Interviewer: The starting design is an antibody Fv: VH: QVQLVQSGAEVKKPGSSVKVSCKASGGTLTYYTISWVRQAPGQGLEWMGGIYPLTGTTNYAQKFQGRVTITADESTSTAYMELSSLRSEDTAVYYCARSRRFGFGGLDDFNVWGQGTLVTVSS VL: AIRMTQSPSSVSASVGDRVTITCRASQGIDYQLAWYQQKPGRAPKLLISTTDYLKSGVPSRFSGGGSGRGFTLTISSLQLEDFATYYCQQEYSTPYTFGQGTKVEIK

Its target is an Immunity protein 30 domain-containing protein from Bacteroidales: MNTNEIISKINNANLQSQEDLQKVESDLIIQDNTLIEPLFKLLERFPFFNFGNPGNIVRYLERFANEVYVPLLYDSVRREPTEYNVWMVNRYLNTLDNTEKAEGIMILEEALQKDIDEGVKEWINDFLEEQKDE

How does the antibody sit?

Designer: The structures here are modeled, so every binding effect is a prediction, not a measurement. H: and L: mark the heavy and light chains, target residues have no prefix, and numbering is sequential along each chain. CDR-H3 reaches the aromatics F48, Y84, W87, W123 and F127 and the acidic D126 and E130. CDR-H1 lies by E122, and the light chain covers N53, R59 and R91.

Interviewer: The first step is H:T28H+H:F102N. H:T28 touches E122, and H:F102 rests against Y84, W87 and W123. What happens?

Designer: It ranks lower than the start. H:H28 still touches E122, but H:N102 trades the aromatic contacts for a hydrogen bond to E83, which H:G103 loses. Lost hydrophobic packing is a likely cause, though neither edit is isolated.

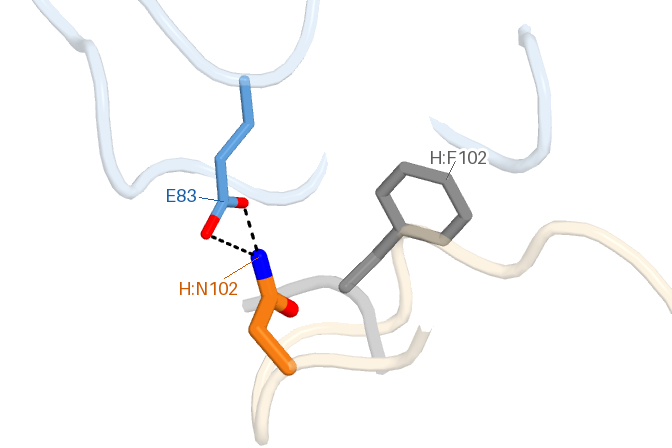
H:F102N near E83, with the old side chain in gray overlaid on the new pose, the new one orange and the target blue. In every panel, a dashed line is a polar contact in that particular model; a bond that most other predictions lack is treated as absent in the text.

Interviewer: What about H:R98L+L:S56R? H:R98 forms a salt bridge with D126, while L:S56 grazes N94.

Designer: Predicted binding is greatly reduced, and the antibody has no reliable placement. Leucine cannot make that salt bridge, which may matter, but either edit could be responsible.

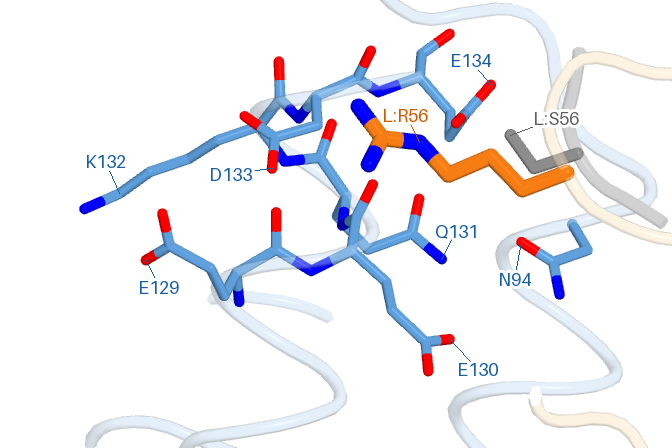
L:S56R overlaid on the earlier pose, near N94, E130 and Q131.

Interviewer: In H:Y31N+H:L107G, the tyrosine lies along E118, G119 and E122, and the leucine's backbone hydrogen-bonds to N53. How does the pair fare?

Designer: It is expected to hurt badly, leaving the binding mode uncertain. Asparagine offers less surface, and glycine may loosen CDR-H3.

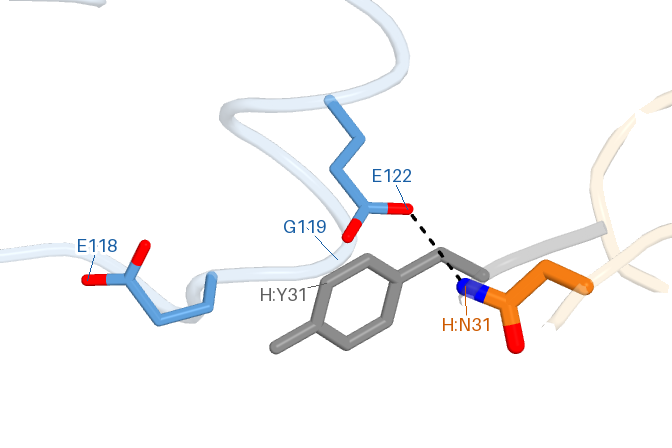
H:Y31N beside E118, G119 and E122.

Interviewer: And H:R98F+L:E91S, replacing D126's salt-bridge partner and a glutamate that only brushes N53?

Designer: That ranks far lower, with no dependable contacts to read. Both variants lacking H:R98 fare poorly, suggesting its charge matters, though each carries another edit.

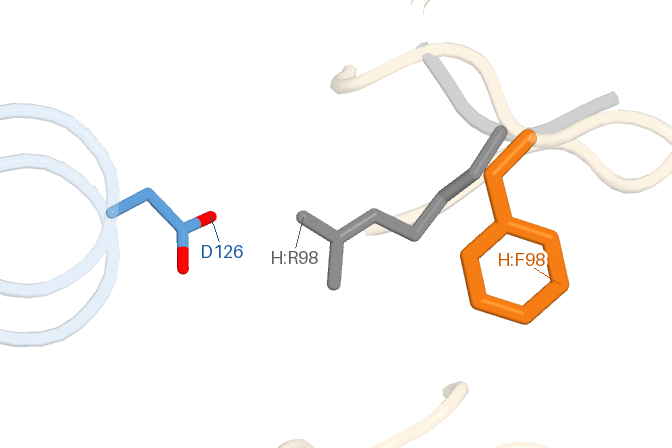
H:R98F beside D126.

Interviewer: L:Y31Q+L:Y53K changes two tyrosines. L:Y31 leans on R59, while L:Y53 contacts R91 and N94, hydrogen-bonding to N94 and the backbone of N90 and R91. The result?

Designer: It is predicted to be very damaging, and the complex has no clear arrangement. Plausibly the rings provide useful packing against the arginines, and lysine is repelled by R91.

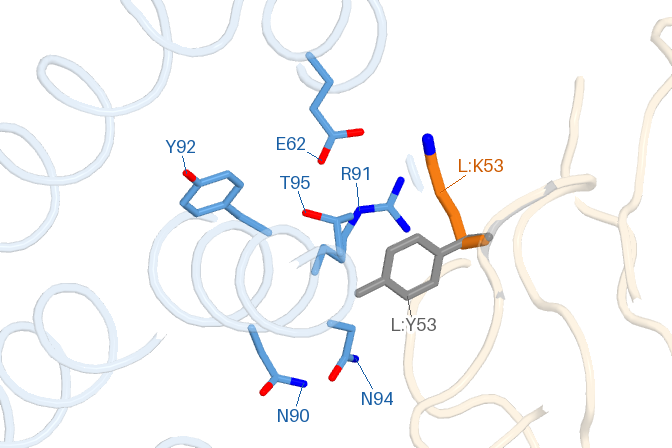
L:Y53K overlaid on the earlier pose, near E62, R91 and N94.

Interviewer: How about H:Y31W+H:F104I, at the tyrosine over E118, G119 and E122 and the phenylalanine against F48?

Designer: It ranks far below the start, which remains the incumbent. No trustworthy structure emerges, so contacts cannot explain the drop.

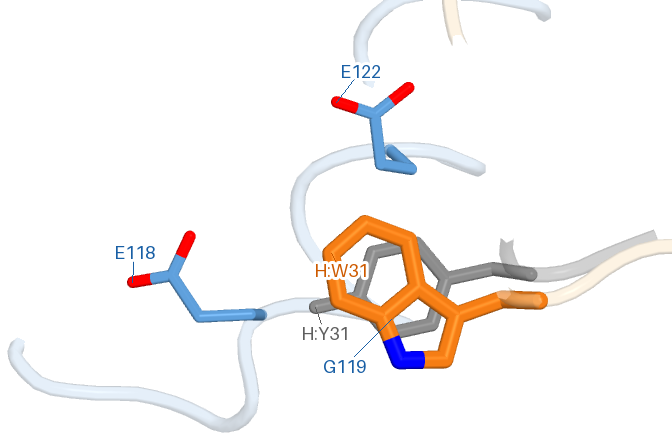
H:Y31W beside E118, G119 and E122.

Interviewer: H:R100Y replaces an arginine that lies on W123 and F127 and forms salt bridges with D126 and E130. What follows?

Designer: Predicted binding is improved, and this becomes the incumbent. Tyrosine contacts W123, D126 and F127 and hydrogen-bonds to E130. Hydrogen bonds also appear from H:Y31 to W123 and L:S56 to E130, while H:G103 releases E83. A ring with a polar tip probably suits this aromatic patch with its acidic edge.

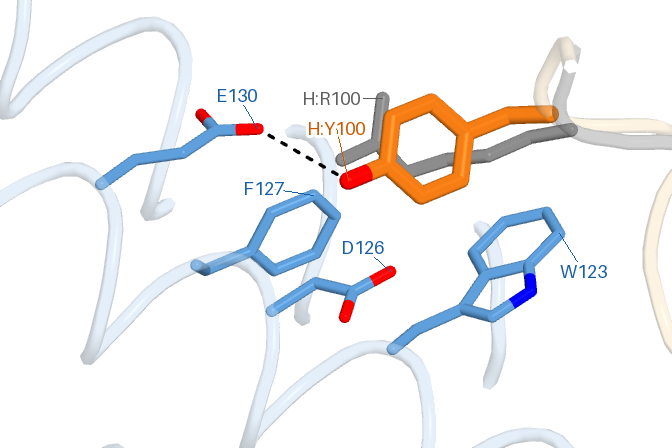
H:R100Y among W123, D126, F127 and E130.

Interviewer: What does L:E91F do, where the glutamate scarcely reaches N53?

Designer: It ranks lower than the incumbent. The phenylalanine does settle against N53, so the contacts offer no clear reason.

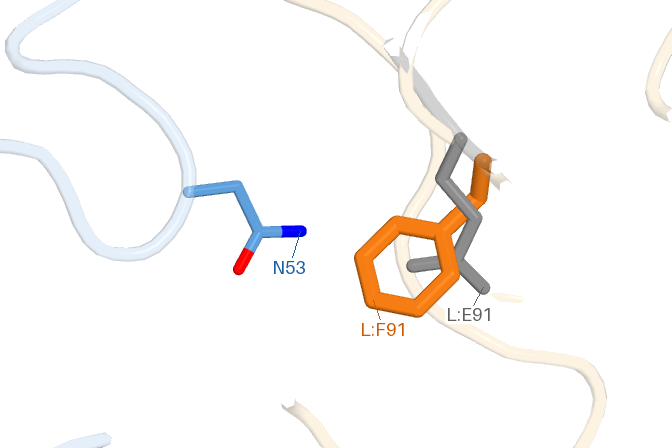
L:E91F beside N53.

Interviewer: Take H:F102L+L:Y53L. H:F102 meets Y84, W87 and W123, and L:Y53 now touches R91 and hydrogen-bonds to E62.

Designer: The pair is predicted to be advantageous and is carried forward. H:L102 keeps the aromatic contacts and adds N53, while L:L53 rests on R91 and N94. Hydrogen bonds form from H:G103 to E83, H:F104 to F48 and H:N111 to E130. Leucine may let CDR-H3 seat better, but the credit cannot be divided.

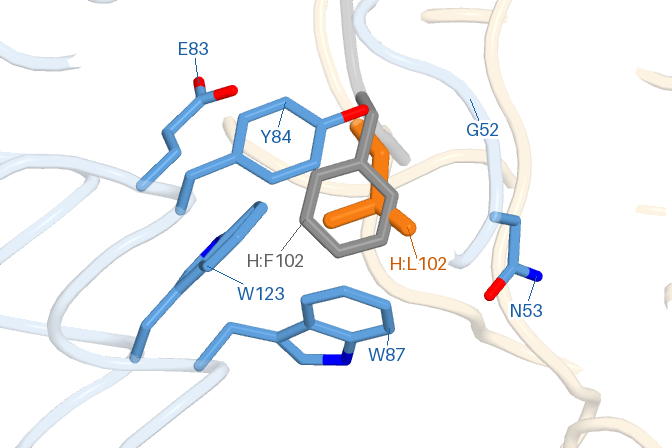
H:F102L among N53, Y84, W87 and W123.

Interviewer: H:Y100R restores arginine where tyrosine touches W123, D126 and F127 and bonds to E130. How does it compare?

Designer: Predicted binding is reduced, so tyrosine stays. The salt bridges return and L:S56 bonds to Q131, but H:Y32 loses its hydrogen bond to D126. Ring packing again seems worth more here than charge.

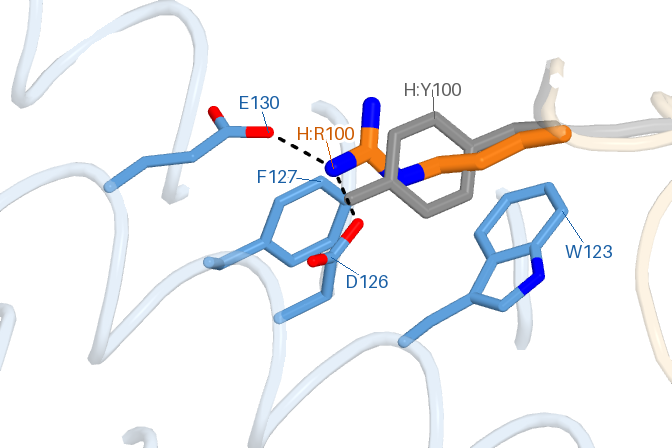
H:Y100R among W123, D126, F127 and E130.

Interviewer: Consider H:R101P+H:F104R+L:E91F. H:R101 skims E83 and W123, the H:F104 backbone hydrogen-bonds to F48 and N50, and L:E91 now bonds to N53.

Designer: This ranks far higher and becomes the incumbent. H:P101 sits against W123, L:F91 against N53, and H:R104 lies on F48 while forming salt bridges with E83 and D117. H:L102 reaches E83 and L:Y31 bonds to R59, although H:D108 leaves W87 and H:N111 loses its E130 bond. Charge pairing and a stiffer loop are plausible reasons. L:E91F ranks lower alone in an earlier background, so it may depend on context or simply ride along.

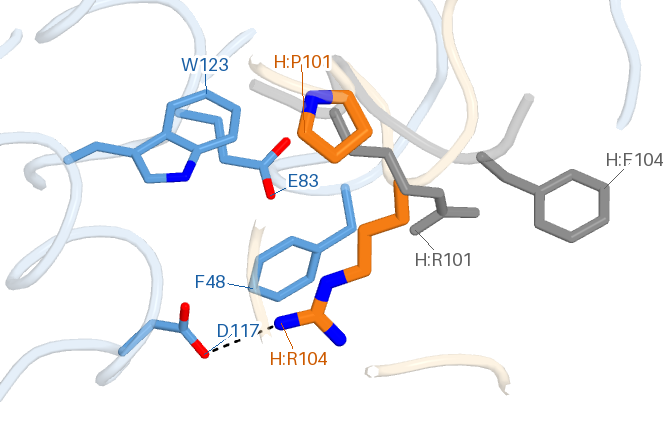
H:F104R and H:R101P with F48, E83, D117 and W123.

Interviewer: What of H:L102M, where leucine touches N53, E83, Y84, W87 and W123?

Designer: It is expected to hurt. Methionine keeps the aromatics but loses N53 and E83, and L:Y31 loses its R59 hydrogen bond. A flexible, unbranched chain probably fills this site less snugly.

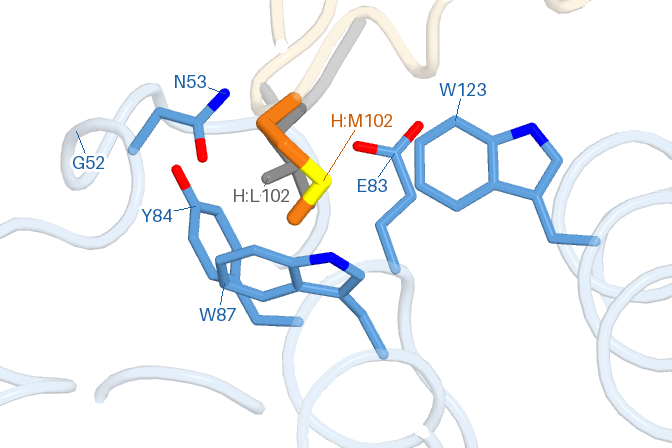
H:L102M among N53, E83, Y84, W87 and W123.

Interviewer: H:R98Y+H:P101A+H:L102R alters D126's salt-bridge partner, the proline on W123 and the leucine in the aromatic pocket. What is predicted?

Designer: A large reduction in predicted binding, with no convincing placement. Losing the salt bridge and putting charge into the pocket could both contribute.

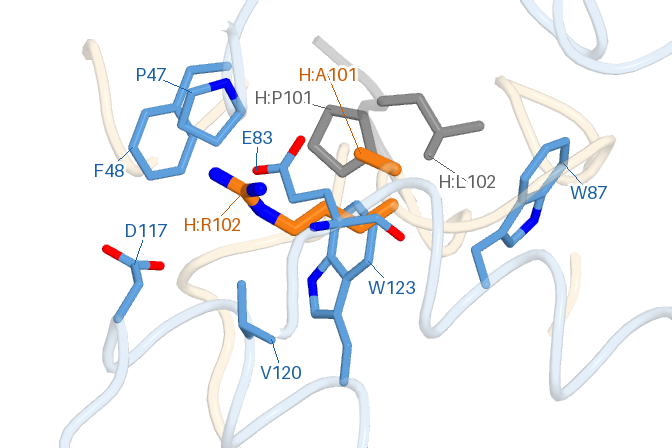
H:L102R and H:P101A overlaid on the earlier pose, near E83, W87, D117 and W123.

Interviewer: And H:G103M, at the glycine whose backbone bonds to E83?

Designer: It ranks far lower. Methionine contacts F49 and N50 instead, and H:L102 loses E83 and Y84, though H:T28 regains E122 and H:D108 regains W87. A side chain here likely displaces the loop tip.

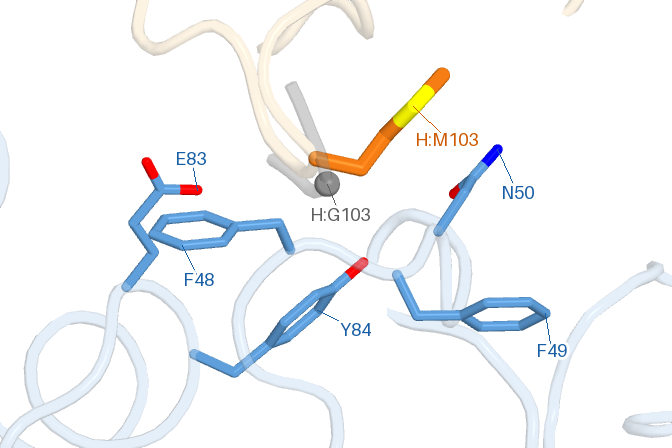
H:G103M near F49, N50, E83 and Y84.

Interviewer: In L:Q32H+L:S56Y+L:F91D, both L:Q32 and L:F91 touch N53, with the glutamine also bonding to its backbone. L:S56 lightly brushes N94, K101, E130 and Q131. How does that do?

Designer: It is predicted to be damaging. L:Y56 gains contacts with E130, Q131 and E134, but L:H32 loses the hydrogen bond and L:D91 makes no lasting contact. Gains at the rim apparently cannot offset losses around N53.

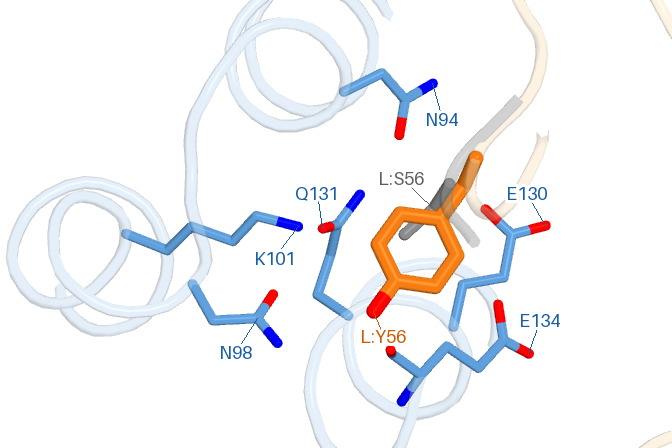
L:S56Y near E130, Q131 and E134.

Interviewer: What about H:L102T, at the leucine between N53, E83, Y84, W87 and W123?

Designer: Predicted binding is sharply reduced. Threonine retains only the aromatic contacts. H:Y32 gains a hydrogen bond to E122, but those from H:Y100 to D126 and L:Y31 to R59 disappear. Threonine is probably too short and polar for the pocket.

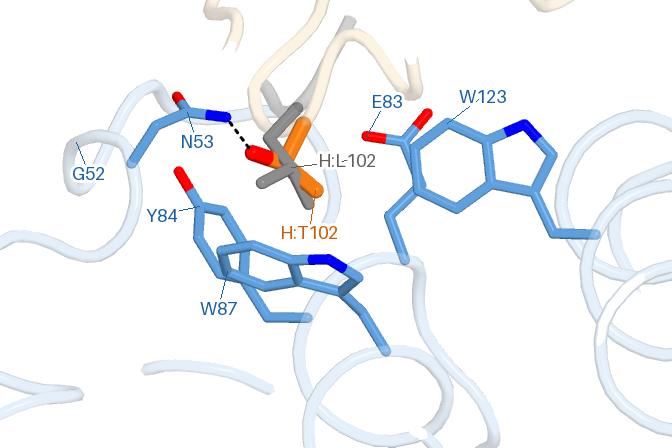
H:L102T among N53, E83, Y84, W87 and W123.

Interviewer: Which design ranks highest overall?

Designer: The one carrying H:R100Y+H:R101P+H:F102L+H:F104R+L:Y53L+L:E91F, which ranks far above the start and has a confidently predicted interface: VH: QVQLVQSGAEVKKPGSSVKVSCKASGGTLTYYTISWVRQAPGQGLEWMGGIYPLTGTTNYAQKFQGRVTITADESTSTAYMELSSLRSEDTAVYYCARSYPLGRGGLDDFNVWGQGTLVTVSS VL: AIRMTQSPSSVSASVGDRVTITCRASQGIDYQLAWYQQKPGRAPKLLISTTDLLKSGVPSRFSGGGSGRGFTLTISSLQLEDFATYYCQQFYSTPYTFGQGTKVEIK

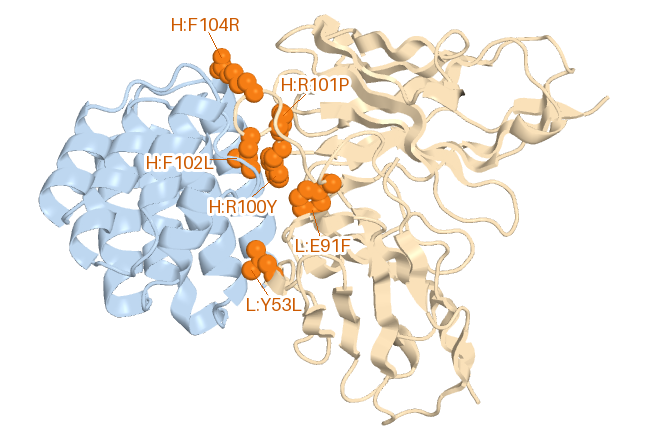
The final complex, with the target pale blue, the binder pale orange and side chains that differ from the start as orange spheres.

Interviewer: So what does this target want from a binder?

Designer: The predictions favor a CDR-H3 that fits the aromatic patch closely and pairs with the acids around it. Single edits give the clearest evidence: tyrosine over arginine at H:100, leucine over methionine or threonine at H:102, and glycine over methionine at H:103.

Combined edits suggest arginine at H:98 for D126, proline at H:101 against W123, and arginine at H:104 for E83 and D117. Around that core, the favored design keeps H:Y31 by E122, L:Y31 on R59, an uncharged L:L53 on R91, and L:Q32 and L:F91 around N53.

The predictions argue against removing the charge at H:98, putting polar or charged residues at H:102, adding bulk at H:103, or trading contacts with N53 for new ones at the rim.